Side chains at the interface between a minibinder and a bacterial RNase H domain

The binder covers a mostly helical patch on a bacterial RNase H type-1 domain-containing protein. One helix face presents aromatic and aliphatic side chains bordered by polar and charged ones, and the loop leading into that helix extends the surface. The 80-residue minibinder meets it with its first and third helices and its N-terminal tail.

Target sequence: MIIYTDGGSRGNPGKAALGVVFCNEKGQTIKEYSEYLGDNLTNNEAEYLAVIFALKKFKLLFSKELAKKSELEIRSDSELIVRQLKAEYKILEEKIQKLFLEVWNLKFDFGKIKFKLIKREKNKQADFLVNQALDSQSKSQTLI

Starting binder sequence: QLTIRELLQMLRRLQQMIRQARRNAAQNGADDDDDAADAADDDDDAAGGKLNQLYYIYRIFLRIFLRRLAEAARRRRRRQ

Predicted structure:
């Protein structure tokens, strides 16, 4: 299964959201998520939270038993987090280390997880879902 | 956020993986060459081999685990 993840904040740090797209091997979308994450989060924190969300949601949608037999490819347009998740870059910030450890712990519930860097132009749907969640938060504030 | 129990469980798993990786390297004749017999998967490991990645990850888990133990110990002392 292929999973597209994106996370971002407006302000960095600021209001943050994630976008996640589950695809089968034929490239067909199975499920999409657009979620507001809260305030005072950096882009990198949001990117990690998107990966964590995707892995947790997989287990809820398909079961822990199927996850253990599954091979997933997580696609992200963030070179930093992909390199960190592949243990190619050191992680200096403790808050990012804690998120990294959460991803690492989740990996043991799956058969195999690959992380793949993709170009931003290839991650448009996940990016749209991030902006959708952030825009919905702004509209809610405006309707007072 | 990982609990102290989860961190300890991961440290134990990583120790076993490290022992296994070291054993595999020794069996391959350790010519200090690059004949790494089996990078199970290809895409992940350009930067320093699997053993170096495992040590790096282990050190992060250990540091966070020790911090959590220290926090728990401080909480118990405050209740004197």

Every structure and binding outcome here is computed, and none is measured. Each design makes one replacement in the baseline, meaning the best binder so far, and is compared with it.

M10Q, applied to the starting binder, yields a much tighter predicted binder. M10, in the first helix, lies against target N105 and F108. Glutamine keeps both contacts and adds hydrogen bonds to target W104 and N105. It has roughly the reach of methionine but ends in an amide, which probably suits a spot where polar groups sit beside an aromatic surface. Binder L2 also picks up target E102, and binder M17 picks up target W104. This design becomes the baseline.

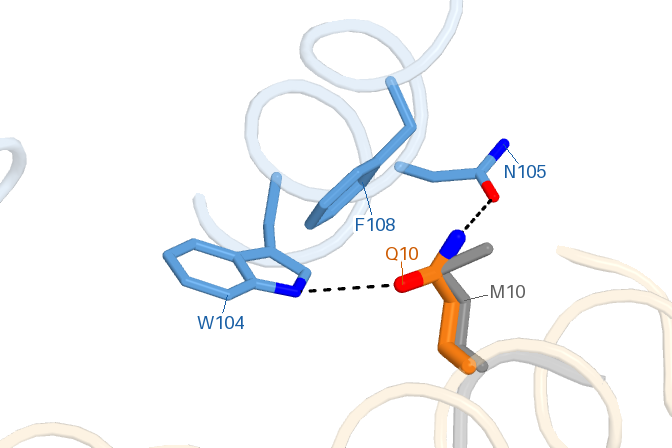
M10Q beside target W104, N105 and F108, with the old side chain in gray, the new one in orange and target residues in blue. In every panel, a dashed line is a polar contact in that particular model; the text goes by what most predictions agree on, which may be fewer bonds.

With L54G included, the binder is expected to fall far short of the baseline. L54, in the third helix, rests against target W104, and with glycine there the complex has no reliable predicted arrangement. Glycine removes the hydrophobic side chain and also makes a helix less stable, so either effect could be responsible. L54 stays.

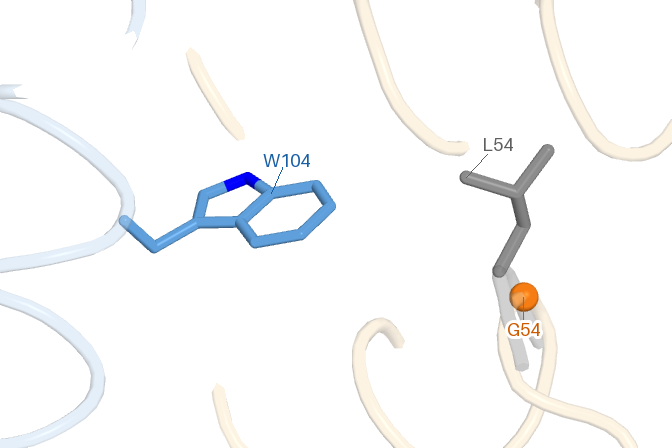
L54G and target W104.

With I60P in place, the binder plausibly binds far worse, going by the prediction. I60 sits in the third helix against target Q97 and L101, and the proline variant cannot be placed on the target with confidence. Proline lacks the backbone NH needed for helical hydrogen bonding, so it likely distorts the helix as well as giving up the isoleucine's packing. I60 stays.

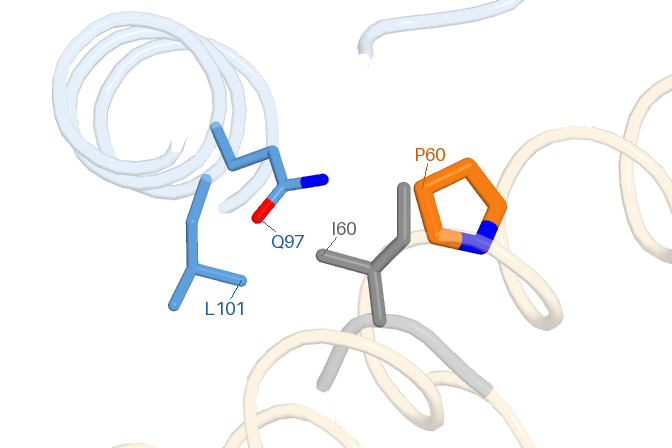
I60P with target Q97 and L101.

Against the baseline, F61P is predicted to leave a much poorer binder. The ring of F61, next along the third helix, contacts target L101 and W104 in the hydrophobic middle of the patch. With proline, no dependable binding geometry emerges. Losing the ring and disrupting the helix probably both matter, so this says little about gentler replacements. F61 stays.

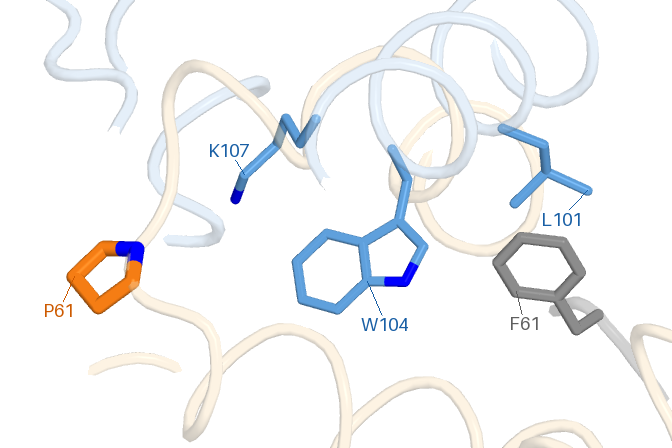
F61P laid onto the earlier design's pose, with target L101, W104 and K107.

The L7R variant looks like a far worse binder than the baseline in the modelling. L7, in the first helix, only grazes target L101, yet arginine leaves the binder's placement uncertain. So slight a contact does not explain the drop. Perhaps the leucine helps hold the binder's helices together, or a charge is poorly tolerated near this hydrophobic surface. L7 stays.

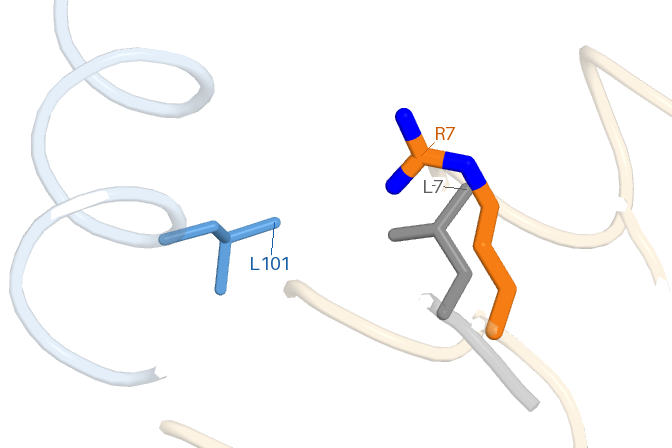
L7R and target L101.

R13F yields a binder predicted to grip the target far less firmly than the baseline. R13, in the first helix, lies along target F108, and the phenylalanine variant has no well-defined docked position. Pairing two rings might sound attractive, but arginine can also lie against an aromatic face while keeping its charged end in water. That flexibility and polarity may suit this position better than a rigid ring does. R13 stays.

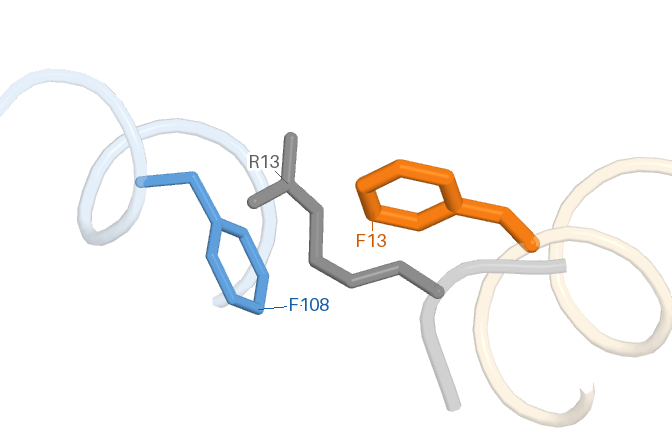
R13F and target F108.

E6N gives a much looser binder by prediction. E6, in the first helix, just brushes target N105, while asparagine makes no consistent contact with the target. The tail also changes partners, with binder L2 leaving target E102 and N105 and meeting K98. Asparagine is shorter and less favorable in a helix, so it may unsettle the start of this helix and the tail attached to it. E6 stays.

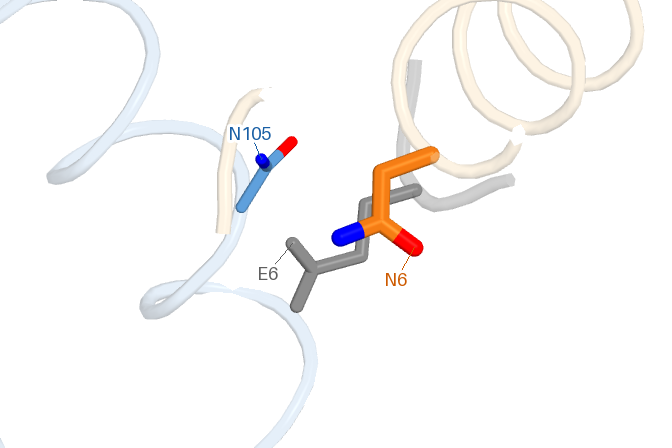
E6N and target N105.

With E6Q, the binder is expected to track the baseline closely. Glutamine brushes target N105 just as glutamate does, and binder M17 loses its contact with target W104 at no evident cost. Both amides remove the negative charge, but only the shorter one hurts. That suggests length or helix preference matters more than charge at position 6. With no gain, the baseline keeps E6.

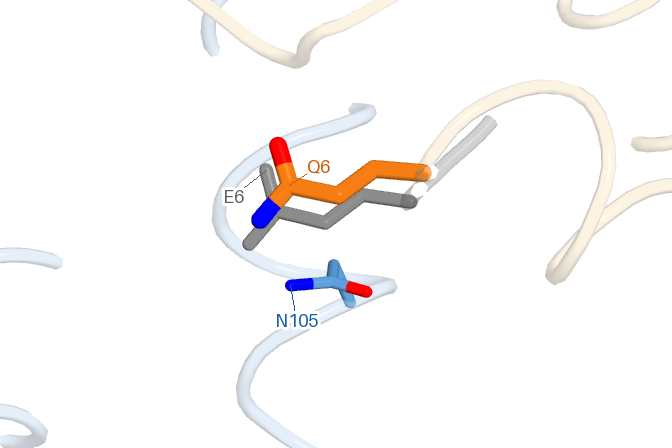
E6Q and target N105.

With R67T in place, the prediction is that the binder binds about the same. R67, farther along the third helix, forms a salt bridge with target E94, whereas threonine has no regular partner on the target. A salt bridge at the edge of an interface competes with water and often contributes little overall, which may be the case here. The baseline keeps R67.

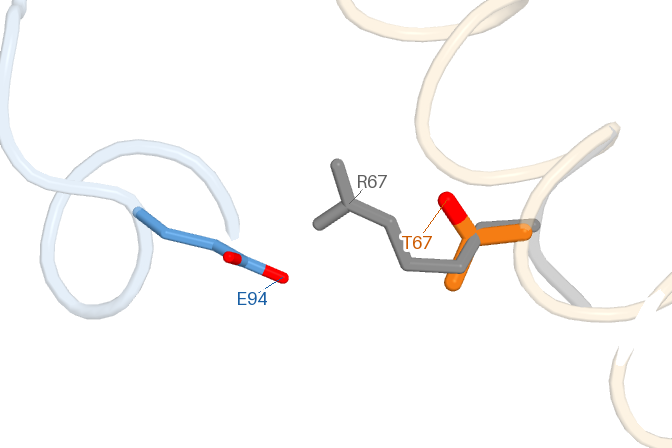
R67T and target E94.

Y56M is predicted to leave the binder plainly poorer than the baseline. Y56 extends from the third helix to the target's loop, lying against K90 and hydrogen bonding to the backbone of I91. Methionine keeps the K90 contact and adds one with target A87, but the hydrogen bond is gone. Nonpolar contact alone seems a poor substitute for a ring that also carries a hydroxyl. Y56 stays.

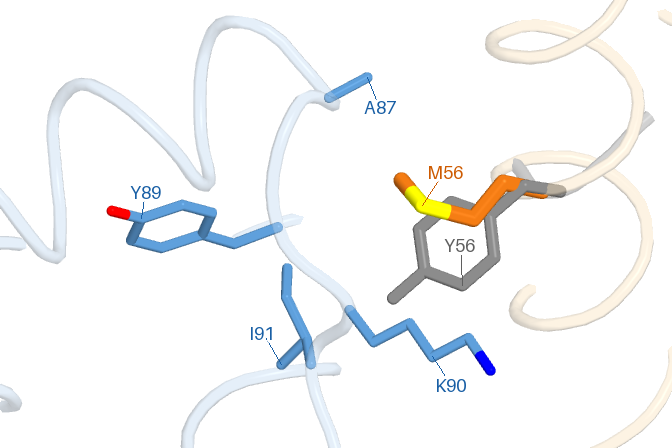
Y56M with target A87, Y89, K90 and I91.

The I57V variant is modelled as a far worse binder than the baseline. I57, in the third helix, sits against target F100 and W104, and with valine the predicted complex is too uncertain to assign contacts. Valine is only one carbon smaller. It may fill this spot less well, though that alone hardly explains so large a drop. I57 stays.

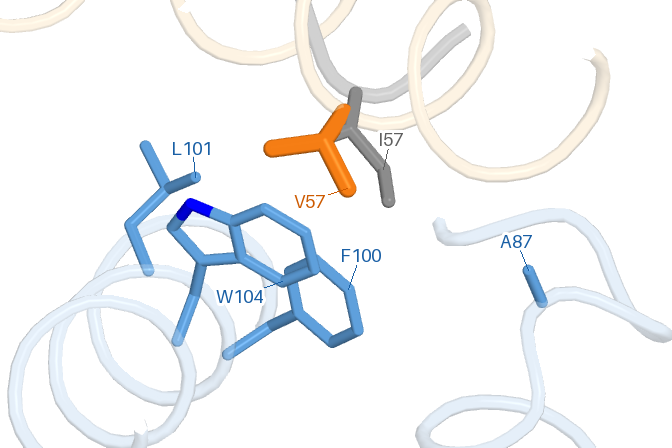
I57V with target A87, F100, L101 and W104.

L2Y yields a binder expected to hold the target far less firmly than the baseline. L2, in the tail, nestles against target L101, E102 and N105. The tyrosine variant does not settle into a trustworthy position on the target. Its longer, rigid side chain may be too bulky for the space leucine occupies. L2 stays.

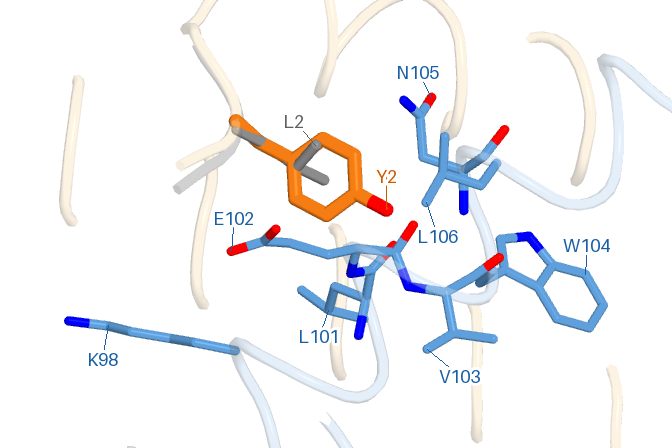
L2Y laid onto the earlier design's pose, with target residues including K98, L101, E102 and N105.

I64H, applied to the baseline, yields a much tighter predicted binder. I64, in the third helix, contacts target L101. Histidine retains that contact, adds packing against target K98 and forms a hydrogen bond with target Q97. This position lies where hydrophobic surface gives way to polar side chains, and a compact ring with hydrogen-bonding nitrogens can plausibly serve both. The design, carrying M10Q+I64H, becomes the baseline.

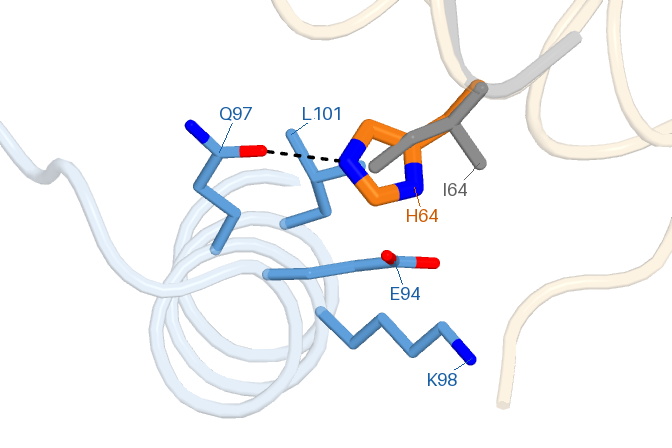
I64H with target E94, Q97, K98 and L101.

With Y56K included, the binder is expected to plainly underperform the baseline. Lysine gives up the tyrosine's contact with target K90 and its hydrogen bond to the I91 backbone, and only skims target A87 and E88. Binder Q53 also loses a hydrogen bond to the backbone of target A87, and binder M17 loses target W104. Methionine and lysine differ greatly in polarity, yet both lack the ring and the I91 bond, which points to those features as the useful ones. Y56 stays.

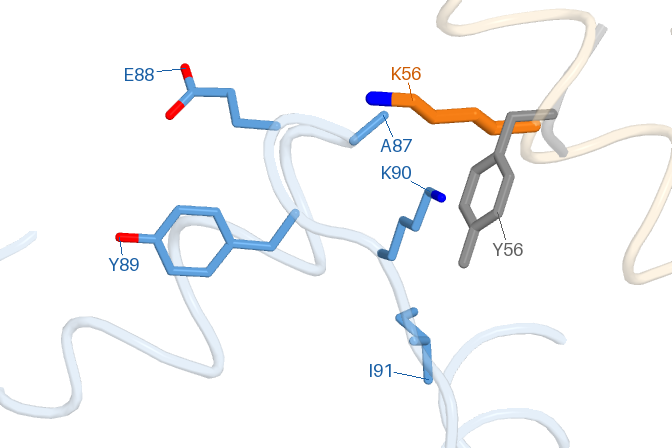
Y56K with target A87, E88, Y89, K90 and I91.

With G48A in place, predicted binding is about the same. Position 48 is in the third helix, and neither glycine nor alanine makes lasting contact with the target. Alanine generally favors a helix more than glycine does, but no benefit shows here. The baseline keeps G48.

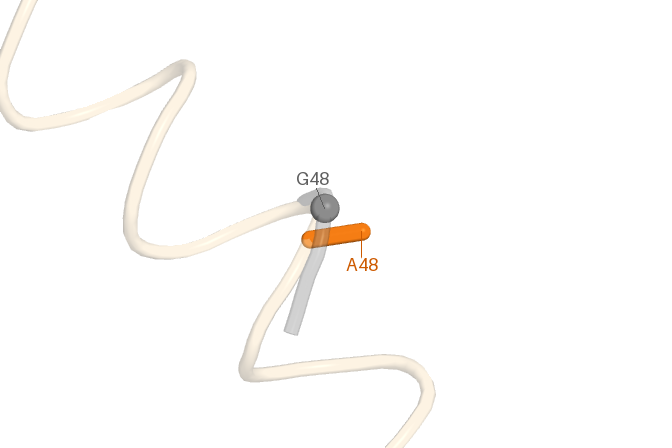
G48A, with no target residue close enough to be drawn.

Against the baseline, A40L is predicted to leave binding essentially unchanged. Position 40 is in the second helix, away from the interface, so the larger leucine has no target surface to cover. The contact between binder M17 and target W104 disappears, again without apparent cost. The baseline keeps A40.

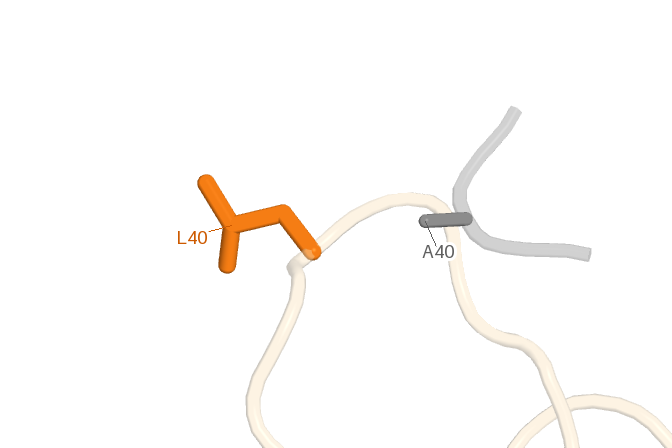
A40L with the old binder laid onto the new pose, and no target residue close enough to be drawn.

The I57V variant, now made on the baseline carrying H64, looks neither better nor worse in predicted binding. Here I57 contacts target A87, F100 and W104. Valine keeps F100 and W104 but loses A87, and binder M17 loses target W104. The same replacement was very costly earlier, and the two backgrounds differ only by I64H. The histidine's added contacts may steady the complex enough to tolerate the smaller side chain, though the earlier drop could partly reflect uncertainty in the prediction. The baseline keeps I57.

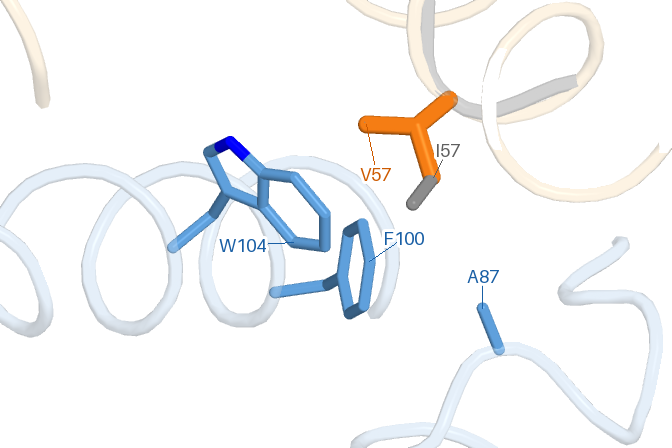
I57V with target A87, F100 and W104.

The best design overall is M10Q+I64H. It is predicted to bind far better than the starting binder, and its interface is modelled with confidence.

Final binder sequence: QLTIRELLQQLRRLQQMIRQARRNAAQNGADDDDDAADAADDDDDAAGGKLNQLYYIYRIFLRHFLRRLAEAARRRRRRQ

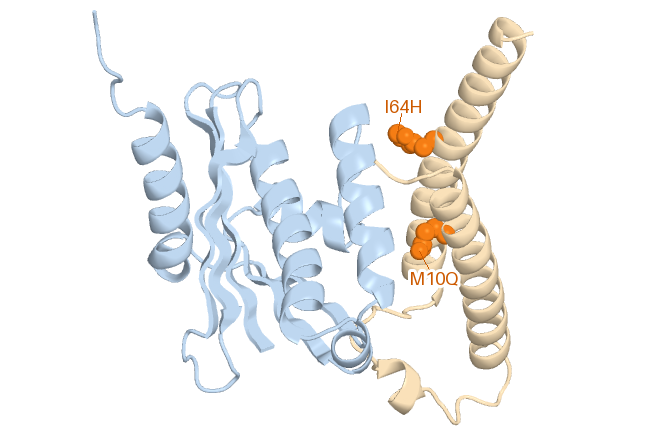
The whole final complex, with the target in pale blue, the binder in pale orange and the side chains that differ from the start as orange spheres.

The predictions favor a binder that covers target F100, L101 and W104 with hydrophobic side chains on an intact helix. Binder L54, I57, I60 and F61 do that job, with L14 and M17 contributing from the first helix, although those two were never varied. Valine can stand in at 57, but only in the background with H64.

Around that center, the predicted gains come from side chains that keep their packing and add hydrogen bonds: binder Q10 with target W104 and N105, and binder H64 with target Q97. The models also prefer tyrosine at binder position 56 for the target's loop, arginine at 13 against target F108, leucine at 2 and 7, and glutamate or glutamine at 6. The salt bridge from binder R67 appears dispensable, and the replacements at 40 and 48, away from the target, make little difference.

The predictions argue against proline or glycine in the contacting stretch of the third helix, tyrosine at 2, asparagine at 6, arginine at 7, phenylalanine at 13, and methionine or lysine at 56.